Study questions on a designed minibinder for the NADH:ubiquinone oxidoreductase intermediate-associated protein 30 domain

The target is the NADH:ubiquinone oxidoreductase intermediate-associated protein 30 domain-containing protein from leotiomyceta, and the binder is a minibinder of 83 residues.

Target sequence: MTKNQILFSVDNQTPFTLVPNPTTFSDWGDFAAGPTSVKPFQKGDGGHVMSSQSPFVGSAGIVGYSFTSKNGATVYIRLLASNPYLSVRDNWACVSFASFDQGINQDAYNHHYYNEPRHASMEFEGRTLKLTSNIGHADCATATFVLTYLVPDVYQSSFVNQG

Starting binder sequence, the first reference: QSFSAAEVDAMEEELERKFERMVKSSPEVEERARSLRRRLRRARARGPSGQAERTALIAQLFAVLEQSKIELRDQQQEQRRQQ

Every structure and every verdict on binding here is computed, not measured in a laboratory.

What should happen when Ile70, in the binder's helix 3, becomes tyrosine (Ile70Tyr)? The mutant is predicted to bind more weakly than the reference. Ile70 makes only marginal contact with the target's Tyr113, so little is given up directly. The new tyrosine has no position the model can settle on with confidence. A plausible reading is that the larger, polar-tipped ring is hard to accommodate here, but the contacts alone do not prove it. The reference keeps Ile70.

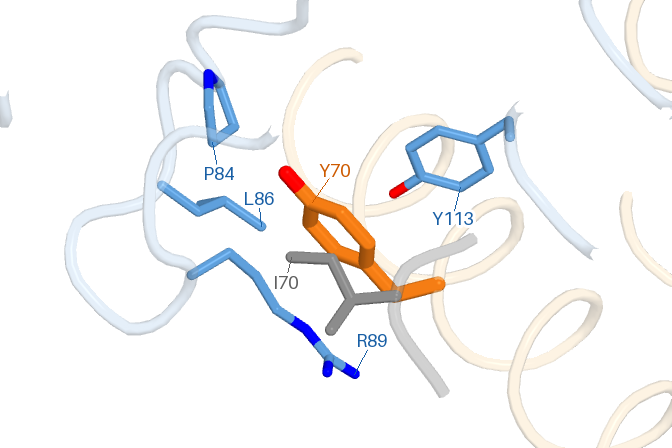
Ile70Tyr with the target's Pro84, Leu86, Arg89 and Tyr113; the old side chain is gray, the new one orange and the target's residues blue. Each close-up shows one of several predicted models, with close polar atoms joined by dashes; a bond that most other predictions lack is treated as absent in the text.

Lys18 sits in helix 1 of the binder. What does changing it to histidine (Lys18His) do? A large predicted gain follows, and the mutant becomes the new reference. Lysine hydrogen-bonds to the backbone of the target's Asp27 and packs against its Trp28. Histidine keeps both contacts and also packs on Asp27. Its aromatic ring probably suits the neighbouring tryptophan better than a flexible lysine chain does. Elsewhere, the binder's Lys69 now packs on Trp28, while its Phe3 loses contact with the target's Phe56.

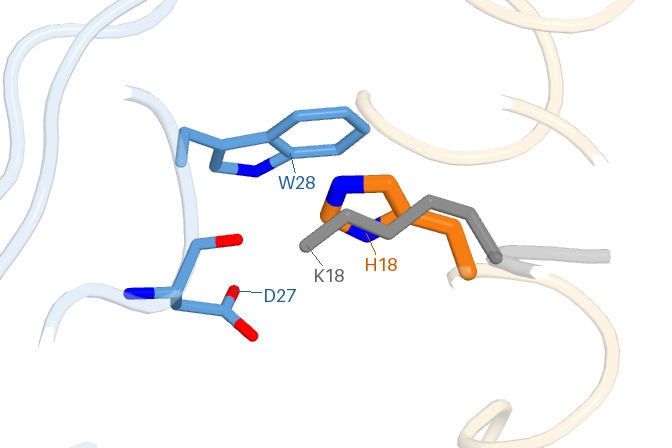
Lys18His beside the target's Asp27 and Trp28.

Suppose Lys69 of helix 3 is shortened to threonine (Lys69Thr). Is the mutant a stronger or a weaker binder? It is expected to be a much weaker one, and the reference stands. Lys69 forms a salt bridge with the target's Asp27 and packs on Trp28. Threonine reaches neither, resting on the target's Tyr113 and Tyr114 instead. The binder's Arg21 gains a hydrogen bond to the target's Asn110, but this does not rescue the design. The likely reason is that a short, uncharged side chain cannot replace the link to Asp27.

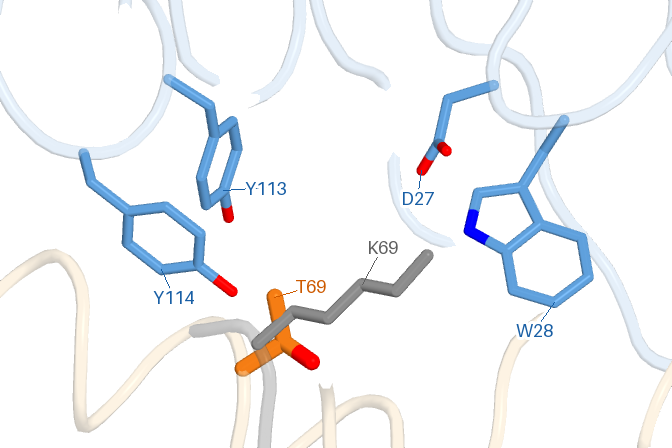
Lys69Thr with the target's Asp27, Trp28, Tyr113 and Tyr114.

Glu66 lies one helical turn before Lys69, also in helix 3. What if its charge is reversed with arginine (Glu66Arg)? The predicted effect is strongly negative, so Glu66 stays. The glutamate packs on the target's Pro84, Tyr85 and Leu86 and hydrogen-bonds to the backbone of Tyr85 and Leu86. Arginine keeps the bond to Tyr85's backbone and finds a new one to Ser87, but loses the one to Leu86. The binder's Lys69 also stops packing on Trp28. Arginine still makes plenty of contacts, so these changes only partly explain so large a drop; a second positive charge near Lys69 may contribute.

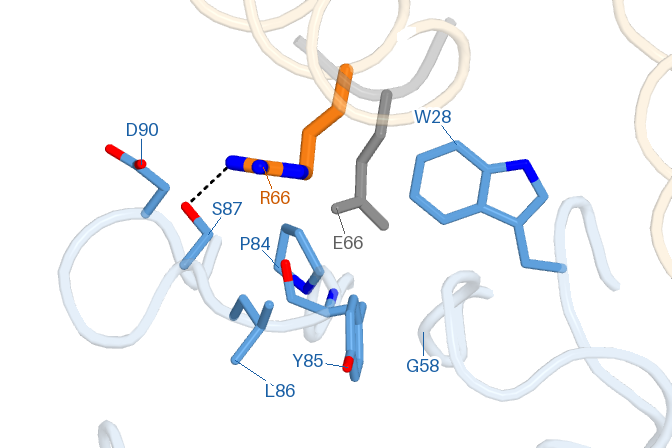
Glu66Arg with the target's Trp28, Gly58, Pro84, Tyr85, Leu86, Ser87 and Asp90.

Back at position 69, how does the reference fare if lysine gives way to glutamate (Lys69Glu)? Badly: the model predicts a large loss, and the change is dropped. The salt bridge to the target's Asp27 and the packing on Trp28 have no confident replacement, since the glutamate's placement is uncertain. Two negative charges would be expected to repel each other here, which fits the result.

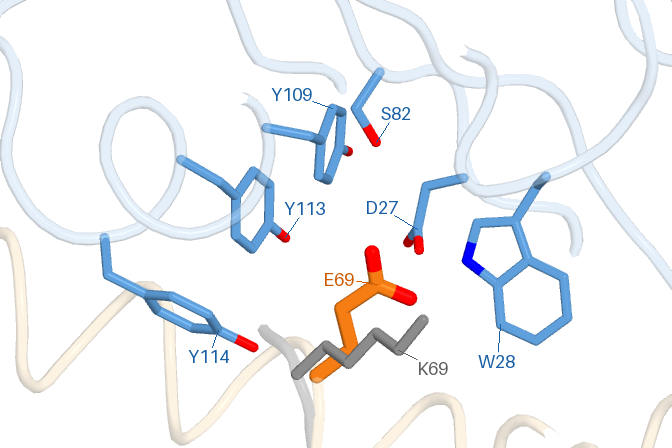
Lys69Glu, laid onto the earlier design's pose, with the target's Asp27, Trp28, Ser82, Tyr109, Tyr113 and Tyr114.

Arg73 is one turn further along helix 3. Can histidine take its place (Arg73His)? Not according to the prediction, which makes the mutant a far weaker binder than the reference. Arg73 packs on the target's Trp92, Tyr113 and Tyr114 and hydrogen-bonds to Tyr113. Histidine retains only packing on Tyr113, probably because it is too short to cover the same ground. The binder's Asp74 picks up a salt bridge with the target's Arg89, while its Ile70 loses Pro84.

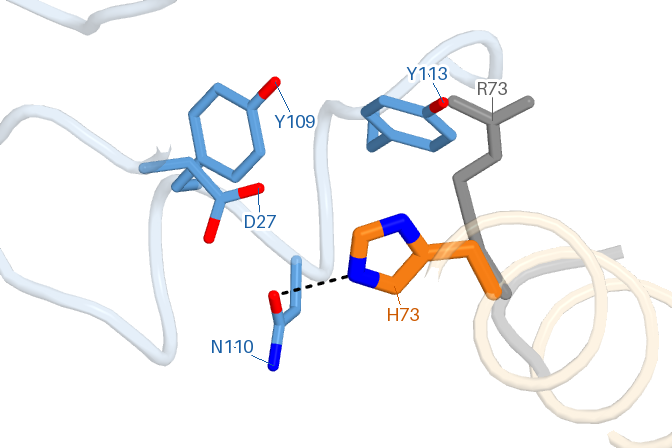
Arg73His, with the old binder laid onto the new pose, beside the target's Asp27, Tyr109, Asn110 and Tyr113.

And if the same arginine becomes valine (Arg73Val)? Again the mutant is predicted to bind much more weakly, and Arg73 remains. Valine cannot form the hydrogen bond to the target's Tyr113, and no confident placement shows it recovering the packing on Trp92, Tyr113 and Tyr114. Loss of both reach and polarity is the likely cause.

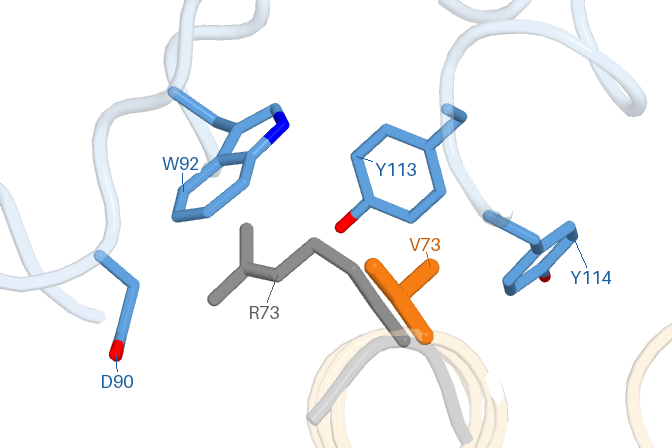
Arg73Val, laid onto the earlier design's pose, with the target's Asp90, Trp92, Tyr113 and Tyr114.

Near the start of helix 3, Thr55 can be swapped for valine (Thr55Val), a side chain of almost the same size. Does this matter? Yes, a predicted gain results, and the mutant becomes the reference. Both side chains pack on the target's Phe56, so the list of contacts at this position does not change. Valine replaces a hydroxyl with a methyl group, and a greasier surface probably suits the phenylalanine better. The binder's Gln77 also gains packing on the target's Tyr114 and Asn115, far from the change itself.

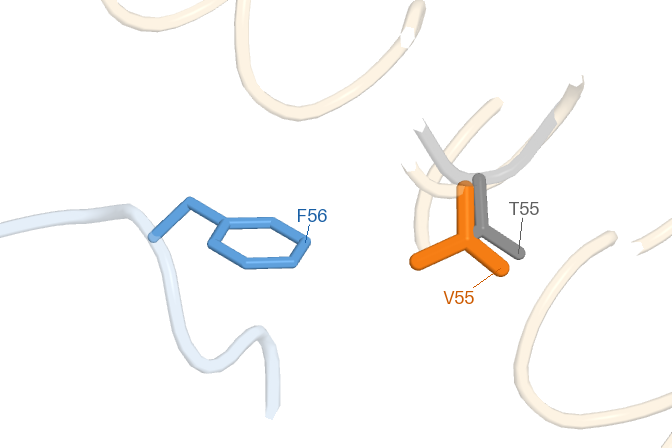
Thr55Val against the target's Phe56.

Would leucine serve at position 69 (Lys69Leu), given that it is greasy and the target's Trp28 is close by? The predicted effect is strongly negative, and lysine is retained. Leucine packs on the target's Tyr113 but gives up both the salt bridge to Asp27 and the packing on Trp28. A nonpolar side chain has no means of satisfying Asp27, which probably outweighs its added greasiness.

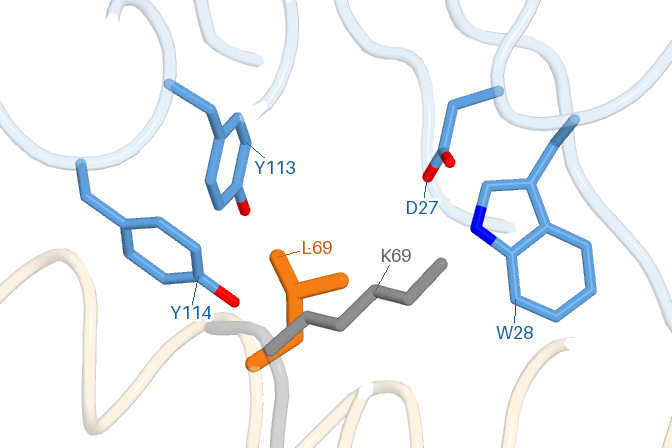
Lys69Leu with the target's Asp27, Trp28, Tyr113 and Tyr114.

Arg34 belongs to helix 2. What does trimming it to alanine (Arg34Ala) do? The prediction barely moves, so the reference is unchanged. Neither the arginine nor the alanine has a steady contact with the target, and a neutral result is what one would expect from a residue away from the interface.

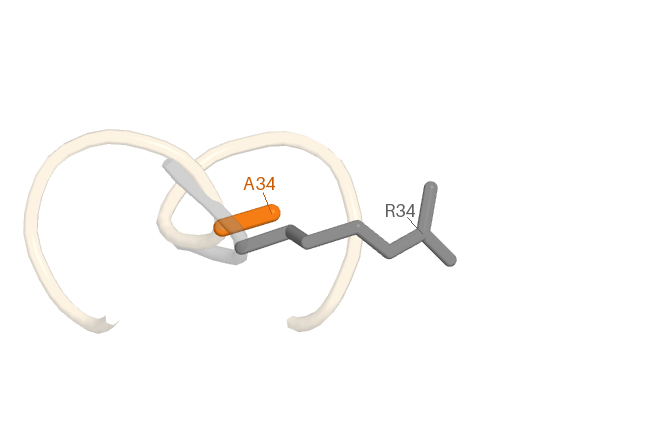
Arg34Ala, with no target residue close enough to be drawn.

Now take two changes together at the end of helix 1 and in the loop after it: Ser25Leu/Ser26Asp. Is the pair helpful? It is predicted to bind more tightly, and it becomes the reference. Ser25 hardly meets the target's Asn110, whereas Leu25 packs on both Asn110 and Tyr114. Residue 26 has no steady target contact before or after. The larger, greasier leucine offers a natural explanation, but the two changes are never separated, so Asp26 may also play a part.

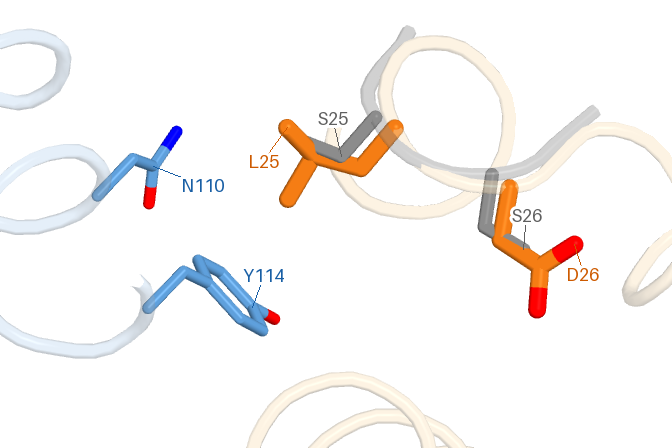
Ser25Leu/Ser26Asp with the target's Asn110 and Tyr114.

Does Ile70Tyr look any different when tried on this improved reference? No, it is again a predicted loss, this time a large one. Ile70 now packs on the target's Pro84 and Asp90; the tyrosine keeps Pro84 but trades Asp90 for Arg89. Other binder residues suffer too: Met11 loses Phe56, Arg73 loses its hydrogen bond to Tyr113, and Gln77 loses one to Tyr113's backbone. The bulkier side chain may disturb the fit around it.

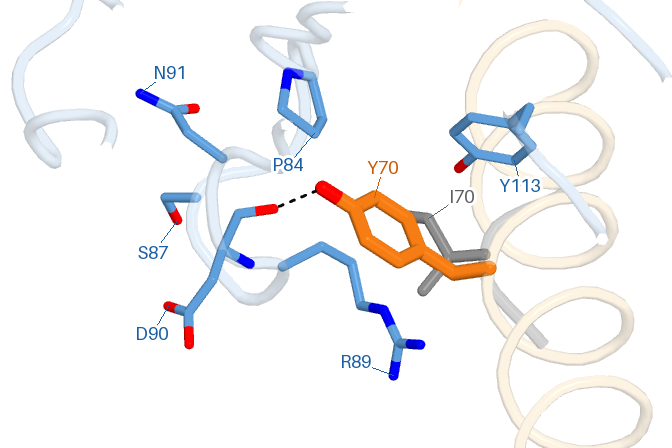
Ile70Tyr with the target's Pro84, Ser87, Arg89, Asp90, Asn91 and Tyr113.

What becomes of the design if Glu13, in helix 1, is cut back to alanine (Glu13Ala)? Essentially nothing, by the prediction, and the reference stays. Glu13 has no steady contact with the target, nor does the alanine, so there is little at the interface to lose.

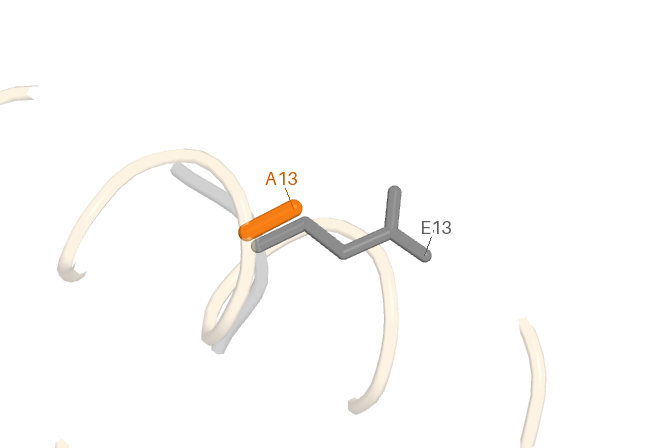
Glu13Ala, with no target residue close enough to be drawn.

His18 now occupies the position that began as lysine. Could valine do its job (His18Val)? The mutant is expected to be a weaker binder, and histidine stays. Valine still packs on the target's Trp28 but cannot hydrogen-bond to the backbone of Asp27 through its side chain. That missing bond is the likeliest cause.

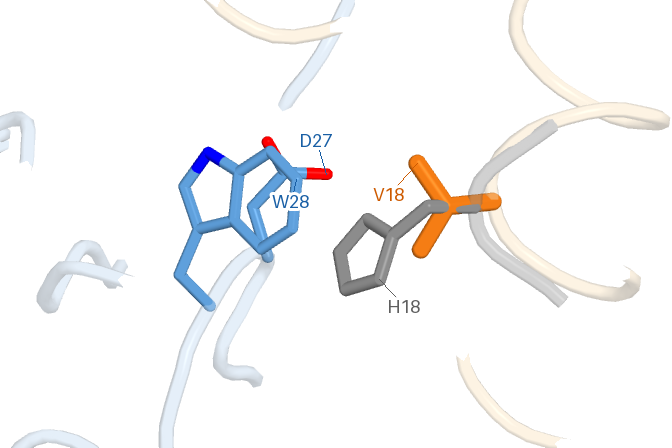
His18Val beside the target's Asp27 and Trp28.

In helix 2, what follows from changing Glu28 to alanine (Glu28Ala)? The predicted effect is neutral, and the reference holds. Here too, neither side chain has a steady contact with the target, which fits the lack of any change.

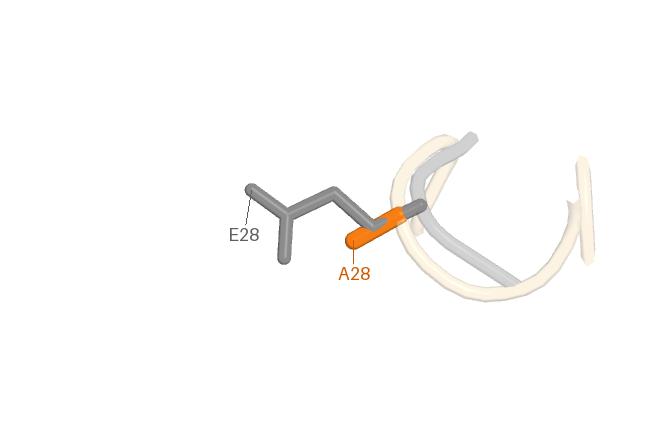
Glu28Ala, with no target residue close enough to be drawn.

Consider another pair, Glu14Ala/Arg80Glu, with one change in helix 1 and the other in helix 3. How does it compare? A large predicted loss, so neither change is kept. Glu14 hydrogen-bonds to the target's Ser52 and Ser54, and alanine cannot. Arg80 hydrogen-bonds to the backbone of Asn115 and packs on Asn115 and Pro117; the glutamate keeps no steady contact. The binder's Leu25 also loses Tyr114. Both sites give up polar contacts, but the share belonging to each cannot be told.

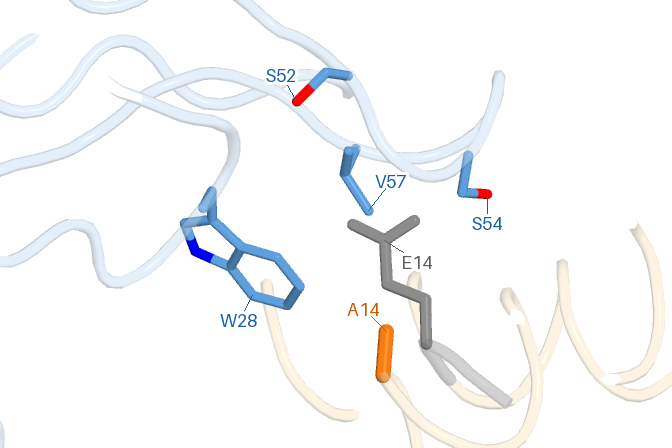
Glu14Ala with the target's Trp28, Ser52, Ser54 and Val57.

Finally, is glutamine acceptable at position 69 (Lys69Gln)? It appears to be: the mutant is predicted to bind about as well as the reference, which is kept for want of a gain. The salt bridge to the target's Asp27 disappears, but glutamine hydrogen-bonds to Asp27 and Trp28 and packs on Tyr113. An uncharged polar side chain that still reaches Asp27 apparently compensates for the missing charge.

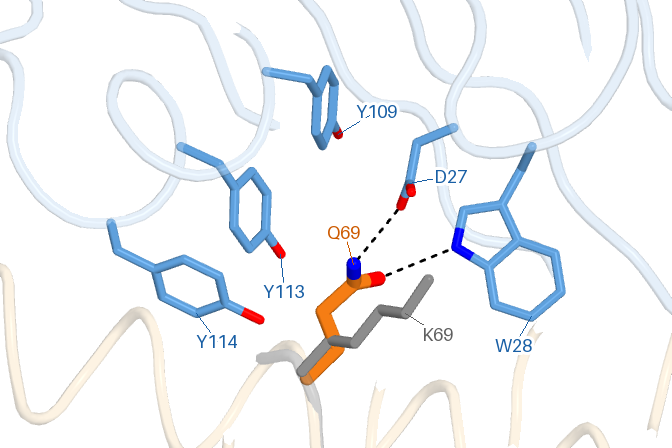
Lys69Gln with the target's Asp27, Trp28, Tyr109, Tyr113 and Tyr114.

The best design overall is therefore the reference carrying Lys18His, Thr55Val and Ser25Leu/Ser26Asp, with a large predicted gain over the starting binder.

Final binder sequence: QSFSAAEVDAMEEELERHFERMVKLDPEVEERARSLRRRLRRARARGPSGQAERVALIAQLFAVLEQSKIELRDQQQEQRRQQ

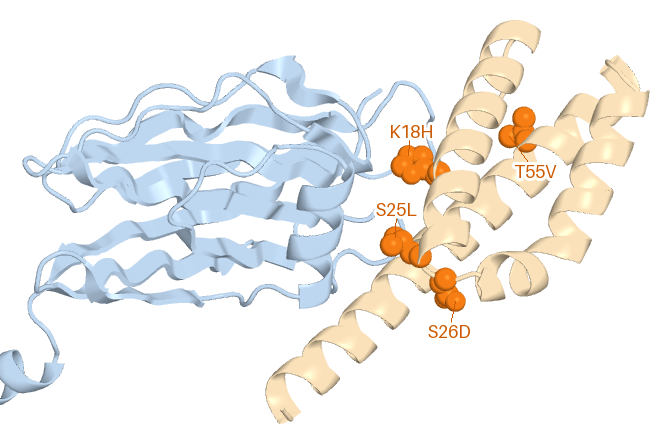
The whole final complex, with the target pale blue, the binder pale orange and the side chains that differ from the start shown as orange spheres.

What does this target want from a binder? The predictions favor a polar grip on Asp27 beside Trp28. At position 18, histidine does best, lysine is weaker, and valine falls behind histidine. At position 69, lysine and glutamine both reach Asp27 and score alike, while threonine, leucine and glutamate all fail. Position 73 calls for arginine, long enough to span Trp92, Tyr113 and Tyr114; histidine and valine do not replace it. Position 66 favors glutamate over arginine, facing the backbone of Tyr85 and Leu86.

Greasy side chains suit other spots: valine against Phe56 at position 55, isoleucine rather than tyrosine at position 70, and probably leucine at position 25, though that was tested only along with Asp26. Glu14 and Arg80 are best left in place, since losing both is costly and their roles are not separated. Phe62, Met11 and Gln77 also touch the target, but no change tests them. Positions 13, 28 and 34 tolerate alanine and offer little leverage on binding. Above all, the predictions advise against giving up the polar link to Asp27, or crowding position 70 with a larger ring.